# Designing a minibinder for a Lactobacillaceae universal stress protein

Target: MQVYENILAPVDGSKATEAVLDTAIQVAKRNETRLDILNVLEINQFADGYGGAVSGDVIYKMVDDIESQLREYQKKAQDAGVKDVEIHVRFGNPKTVISNEFPRDHKNGLIVIGTTGMNAVERLVVGSVTSYVTRSAVSDVLIVK

Starting binder: MEEYFEEMKRRIERIDSSEEANRLQFELLREAHKRKGKLTDEQRARFSALIREIFRVIARLDA

Predicted complex (target, then binder):
């Protein structure tokens, strides 16, 4: 039986968030291990060279709102019985942060990540972040549909 | 304020990980927010420049 330590659940506030969180909670409970809930803020619009003169106060408020939402997820996980739940906000590239940088620093053995879904004209479409993480992470990846 | 800005510049120059860069960015954002409405135009521009510099460091480290 595979035993995982330190479950990583990247969330973005989309409709997929609930399914990702619910699955991550179940796995963290079963393995009696830490759950890390992570939101990655893409930095493209903040970096110089795009004319991005976004004020620090606007960025601060955006982070504050995201942290409040993550605290609600944290409480849900704690109420469900996960004793060690941490929330994280990171600026960076979601592909590299989720697949490498965060798990390297936090020793996540499993990444629980959502897919973008399926449409009636095409086969199931996996988002670019999920595709990259599945291919590139050294951690095991559990994709939630 | 000049001492604060100079110290931050030195800390930015020493960043060697994405996690450190993020920690410093959140510290800087919090400080700028606490001083909202109390900054001169020049001080506001200096905060913005430091915030952008840290984002550039993060982008480089994430490459």
């Amino acid at each position: 039986m595979q035993v995982y330590e330190n479950i990583l659940a990247p969330v973005d506030g989309s409709k997929a968030t609930e399914a990702v969180l619910d699955t991550a909670i179940q796995v963290a409970k079963r393995n009696e291990t830490r759950l890390d809930i992570l939101n990655v803020l893409e930095i493209n619009q903040f970096a110089d060279g795009y004319g991005g003169a976004v004020s620090g106060d606007v960025i601060y408020k955006m982070v504050d709102d995201i942290e409040s939402q993550l605290r609600e997820y944290q409480k849900k996980a704690q109420d469900a019985g996960v004793k060690d739940v941490e929330i994280h906000v990171r600026f960076g590239n979601p592909k590299t942060v989720i697949s490498n940088e965060f798990p390297r620093d936090h020793k996540n053995g499993l990444i629980v990540i959502g897919t973008t879904g399926m449409n009636a004209v095409e086969r199931l479409v996996v988002g670019s972040v999920t595709s990259y993480v599945t291919r590139s992470a050294v951690s095991d990846v559990l994709i939630v549909k | 304020m000049e001492e604060y800005f100079e110290e931050m510049k030195r800390r930015i120059e020493r960043i060697d990980s994405s996690e450190e860069a993020n920690r410093l960015q959140f510290e800087l954002l919090r400080e700028a927010h606490k001083r909202k409405g109390k900054l001169t135009d020049e001080q506001r521009a200096r905060f913005s420049a430091l915030i952008r510099e840290i984002f550039r460091v993060i982008a480089r480290l994430d490459a």

All structures and binding outcomes here are computed predictions, not measurements.

## Candidate 1

What happens to predicted binding when the binder carries E19->D and R30->S?

Result: It deteriorates sharply, and no reliable pose emerges. In the baseline, the starting design, these helix 2 residues form a salt bridge with target R90 and pack against target Y60, respectively. Shorter side chains may reach neither.

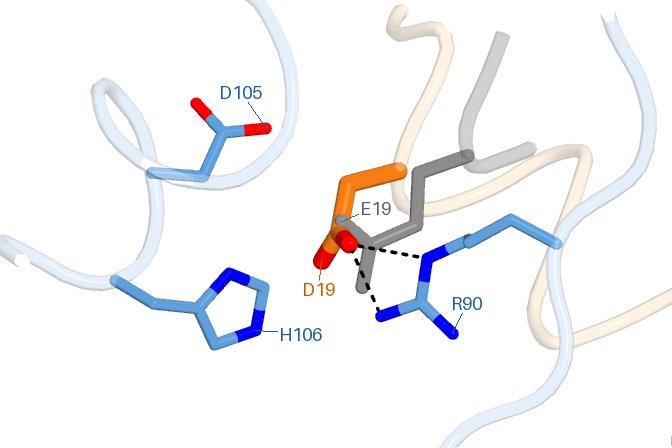
E19->D near target R90 and D105, with the old side chain gray, the new one orange and target residues blue. These views use one predicted model apiece and draw its polar contacts as dashes; the discussion ignores those that don't recur across predictions.

## Candidate 2

Do N22->F and R52->L gain or lose predicted affinity?

Result: They lose a great deal, leaving the pose uncertain. Binder N22, in helix 2, packs against target R90 and F91 and hydrogen-bonds to the F91 backbone, a bond phenylalanine's ring cannot make. Binder R52, in helix 3, only grazes target G52.

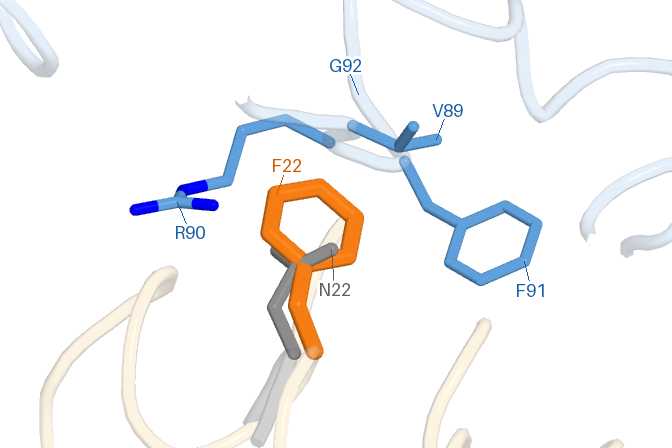
N22->F, laid onto the baseline pose, near target R90 and F91.

## Candidate 3

Would L29->N with H33->E give a better predicted binder?

Result: No, a much worse one, with no dependable pose. In helix 2, binder L29 rests against target G56, I59 and F91, while binder H33 hydrogen-bonds to target D57 and packs against Y60. Asparagine probably suits that greasy patch poorly, and glutamate may repel D57.

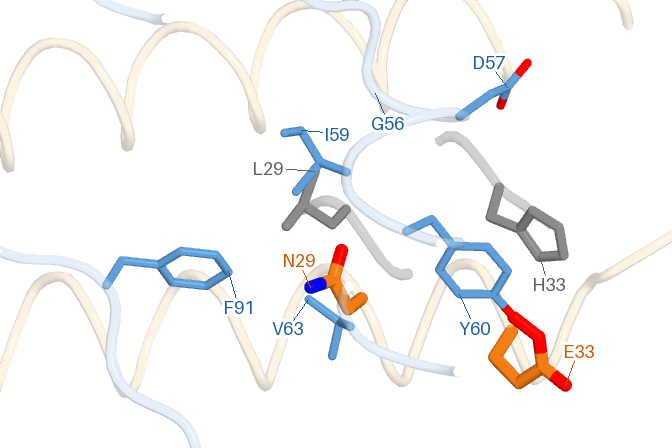
L29->N and H33->E near target D57, I59, Y60 and F91.

## Candidate 4

How does predicted binding respond to E19->K and K36->E?

Result: It is severely impaired, and the binder cannot be placed confidently. The changes reverse the binder's charges in two salt bridges, E19 with target R90 and loop residue K36 with target D57. Either reversal, or both, could be responsible.

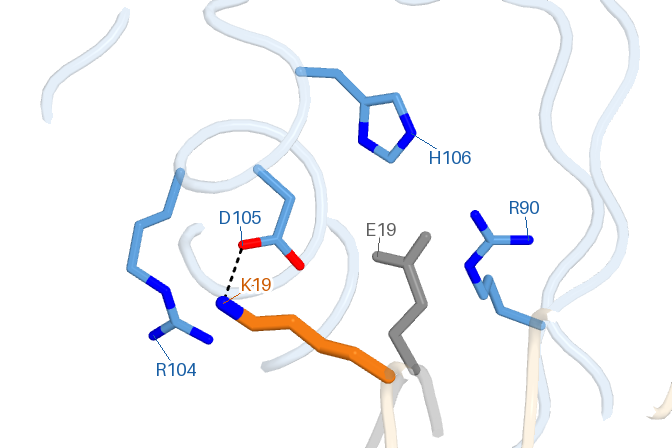
E19->K near target R90 and D105.

## Candidate 5

What happens to modelled binding with N22->F and R56->H?

Result: It falls steeply, again without a reliable pose. Binder R56, in helix 3, has no consistent target contact, so suspicion falls on losing N22's hydrogen bond to the target F91 backbone.

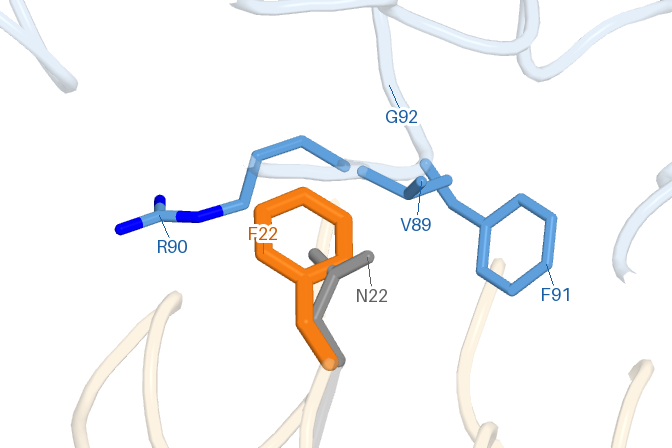
N22->F near target R90, F91 and G92.

## Candidate 6

Is affinity expected to rise or fall with S18->V and F55->L?

Result: It is expected to fall greatly. Binder S18, in helix 2, hydrogen-bonds to target E101; valine merely packs there. In helix 3, leucine keeps F55's contacts with target I43, F46 and F91 but misses I59. Binder L29, R30 and H33 also lose contacts with target G56, Y60 and D57, respectively, suggesting a wider loosening.

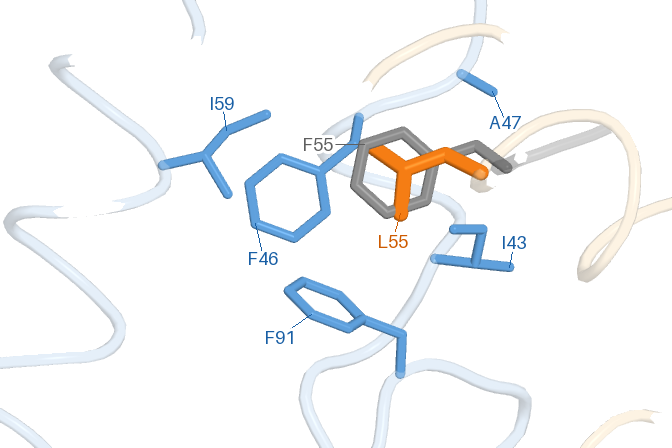
F55->L among target I43, F46, I59 and F91.

## Candidate 7

Would S18->A with N22->F make a better binder in the model?

Result: No, a far worse one, with an unresolved pose. The changes remove the groups that hydrogen-bond to target E101 and the F91 backbone. N22->F has now fared badly with three different partners, which implicates it without isolating it.

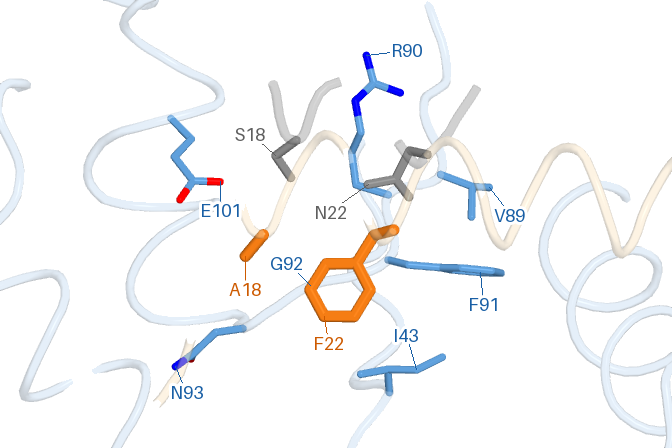
S18->A and N22->F near target R90, F91 and E101.

## Candidate 8

What is the predicted binding outcome of F26->A and L61->F?

Result: Binding is heavily impaired, with no trustworthy pose. Binder F26, in helix 2, covers target V63, V89 and F91, and alanine is probably too small for that hydrophobic surface. Binder L61, in helix 3, only brushes target E101, though added bulk there could also matter.

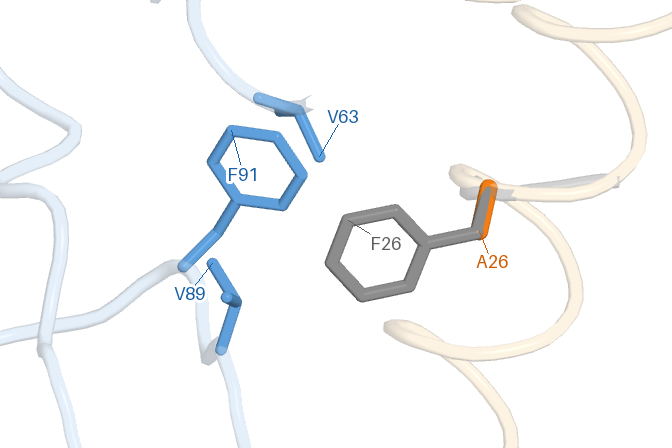
F26->A, laid onto the baseline pose, near target V63, V89 and F91.

## Candidate 9

What happens to predicted binding with E19->Y and R52->N?

Result: It drops sharply, and the pose shifts. Binder Y19 trades the salt bridge with target R90 for packing against E101 and a hydrogen bond to D105, while binder N52 settles against target G52. Binder S18 and N22 lose their hydrogen bonds, and binder R23 approaches the like-charged target R90, which may outweigh the new contacts.

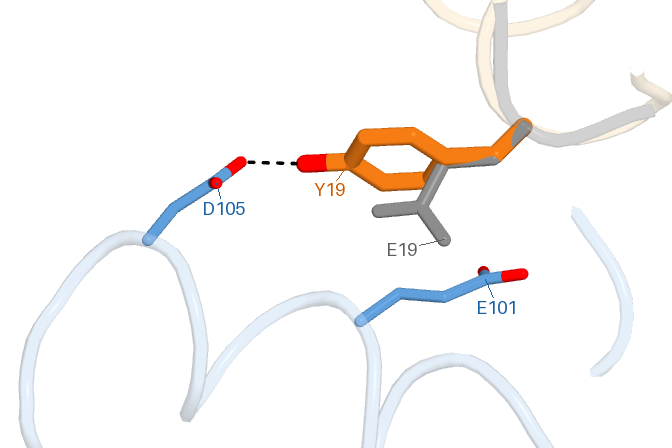
E19->Y near target E101 and D105, with the old binder laid onto the new pose.

## Candidate 10

Do S48->N and R52->Y gain or lose modelled affinity?

Result: They gain, and this candidate becomes the baseline. Both helix 3 positions previously offered little contact. Binder N48 now hydrogen-bonds to the target G56 backbone, and binder Y52 to the backbones of target F46 and V54, while packing against F46 and G52. Tyrosine's ring and hydroxyl plausibly suit this mix of nonpolar surface and exposed backbone, though the changes share the credit. Binder H33 loses its bond to target D57.

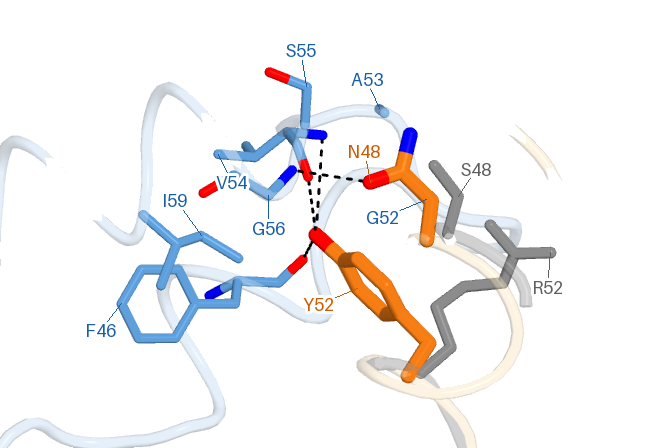
S48->N and R52->Y near target F46, G52, V54 and G56.

## Candidate 11

Would Y52->H with D62->E give a better predicted binder?

Result: No, an equivalent one, so the baseline stays. Histidine keeps the packing against target F46 and the V54 backbone bond, but not the F46 backbone bond. In helix 3, binder E62 preserves D62's bond to the target N93 backbone and also touches G92. Binder E19's salt bridge with target R90 disappears at no evident net cost.

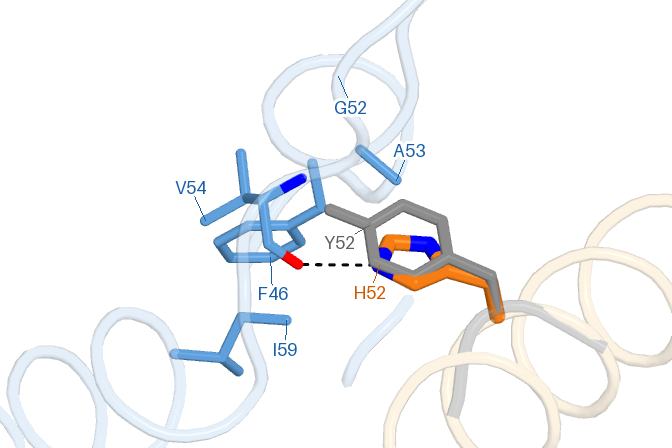
Y52->H near target F46, A53 and V54.

## Candidate 12

How does computed binding respond to F26->L and L29->E?

Result: It is badly impaired, and the binder adopts a different pose. Both positions leave the hydrophobic patch around target F91: binder L26 lands on target D105 and H106, and binder E29 pairs with target R90. The cost of burying a charge at position 29 may drive the move.

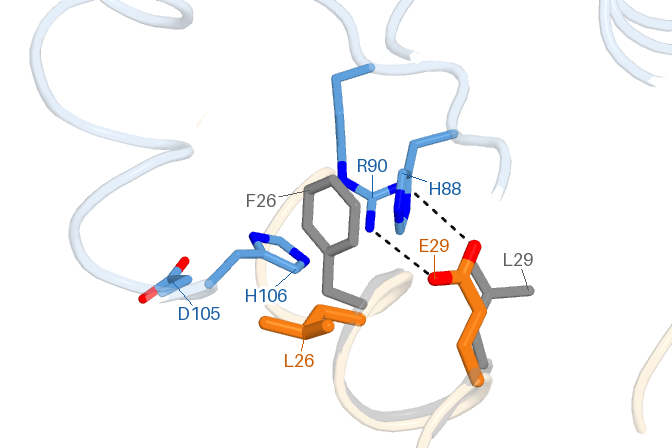
F26->L and L29->E near target R90, D105 and H106, with the old binder laid onto the new pose.

## Candidate 13

What happens to predicted binding with F26->M and K36->T?

Result: It stays level, and neither change is kept. Methionine, long and nonpolar, still covers target V63, V89 and F91. In this baseline, binder K36 lies near the like-charged target K61 instead of pairing with D57, so threonine, which just grazes D57, probably gives up little.

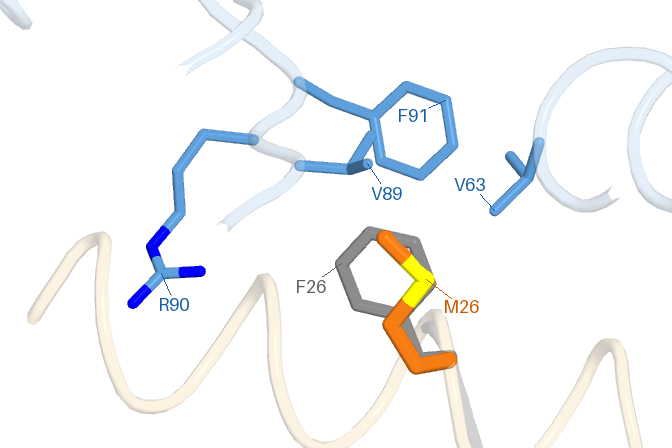
F26->M near target V63, V89 and F91.

## Candidate 14

Is affinity expected to rise or fall with A32->M and L50->Q?

Result: It is expected to rise, and both changes join the baseline. In helix 2, binder M32 reaches target G56, where alanine made no consistent contact; glycine's lack of a side chain probably leaves room. Binder position 50, in helix 3, has no stable contact before or after, yet binder R44 gains a salt bridge with target D57. An indirect contribution from Q50 remains possible.

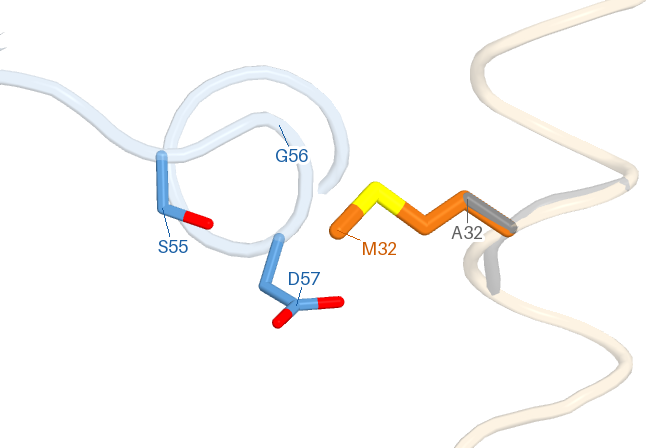
A32->M near target S55, G56 and D57.

## Candidate 15

Would E19->K with A59->G make a better binder in the model?

Result: No, a comparable one, so the baseline stands. Binder K19 gives up the salt bridge and only skims target R90 and D105. Binder position 59, in helix 3, grazes target I43 either way. This suggests that candidate 4 suffered from K36->E, or that its baseline relied more on E19.

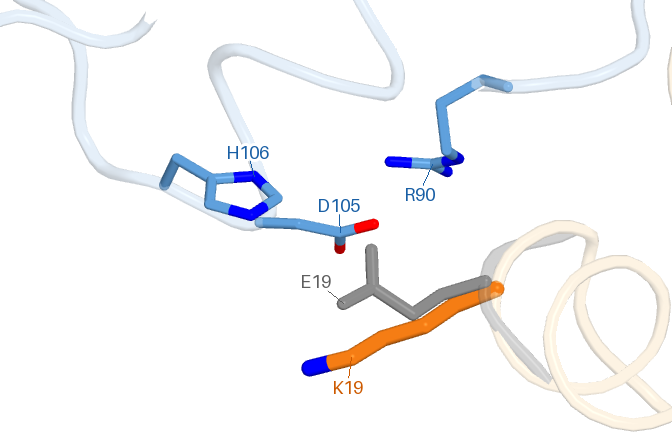
E19->K near target R90 and D105.

## Candidate 16

What is the predicted binding outcome of F26->M and D62->E?

Result: Binding is essentially unchanged, and so is the baseline. Binder M26 retains the contacts with target V63, V89 and F91. Binder E62 keeps the target N93 backbone bond and adds packing against G92 but, like aspartate, sits near the negative E101.

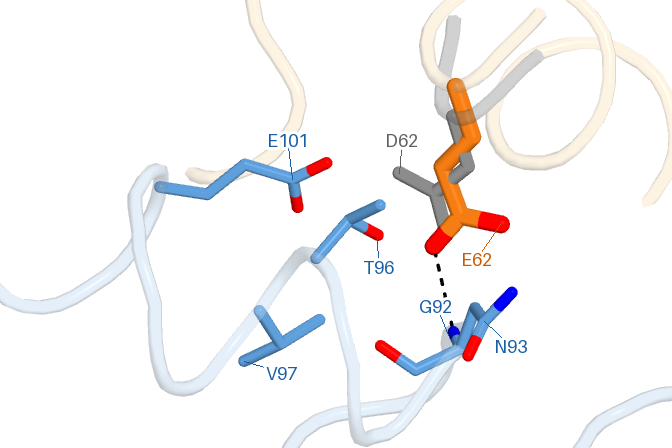
D62->E near target G92, N93 and E101.

## Candidate 17

What happens to modelled binding with F26->L and Y52->H?

Result: It holds steady, and the baseline is retained. Binder L26 misses target V89 but keeps V63 and F91. Binder H52 still packs against target F46 and bonds to the V54 backbone. Leucine's acceptability here points to L29->E as the likelier problem in candidate 12.

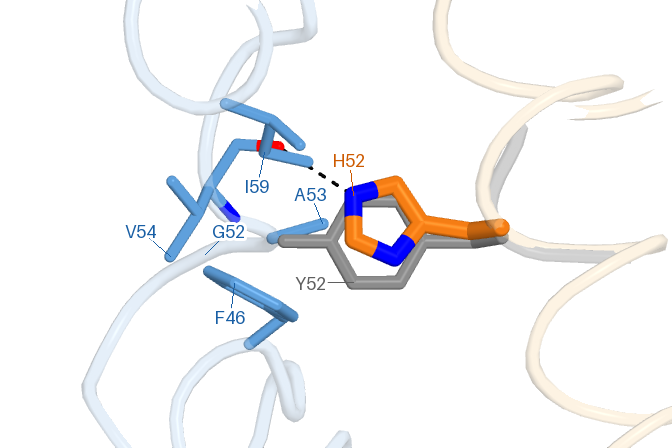
Y52->H near target F46, A53 and V54.

## What this target wants

The best design is candidate 14, carrying A32->M, S48->N, L50->Q and R52->Y. Its interface is confidently modelled, and it is predicted to bind far better than the start.

Final binder: MEEYFEEMKRRIERIDSSEEANRLQFELLREMHKRKGKLTDEQRARFNAQIYEIFRVIARLDA

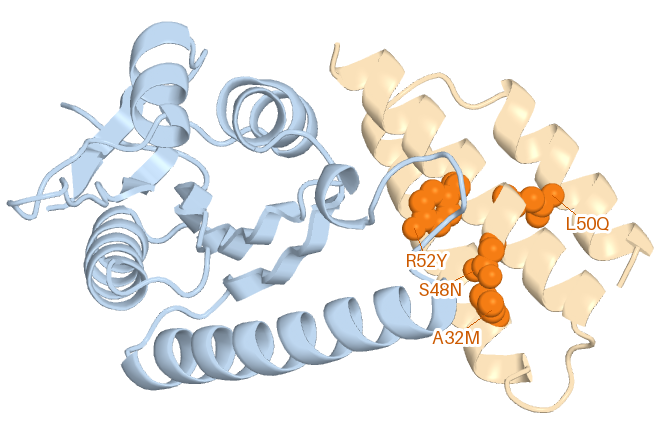
The final complex, with the target pale blue, the binder pale orange and side chains that differ from the start as orange spheres.

The predictions favor a hydrophobic core around target F91, I43, F46, I59 and V63, supplied by binder F26, L29, F55 and I58. Position 26 also accepts methionine or leucine.

Around that core, they favor hydrogen bonds, mostly to the target's backbone: binder N22 to F91, N48 to G56, Y52 or H52 to V54, and D62 or E62 to N93, plus S18 to the E101 side chain. The best design also sets binder M32 against target G56 and binder R44 against target D57. Binder E19's salt bridge appears dispensable in the improved designs.

Although every change was tested in a pair, the predictions argue against phenylalanine at binder position 22, polar or charged residues at 29, alanine at 26, and shrinking F55 while removing the S18 hydroxyl.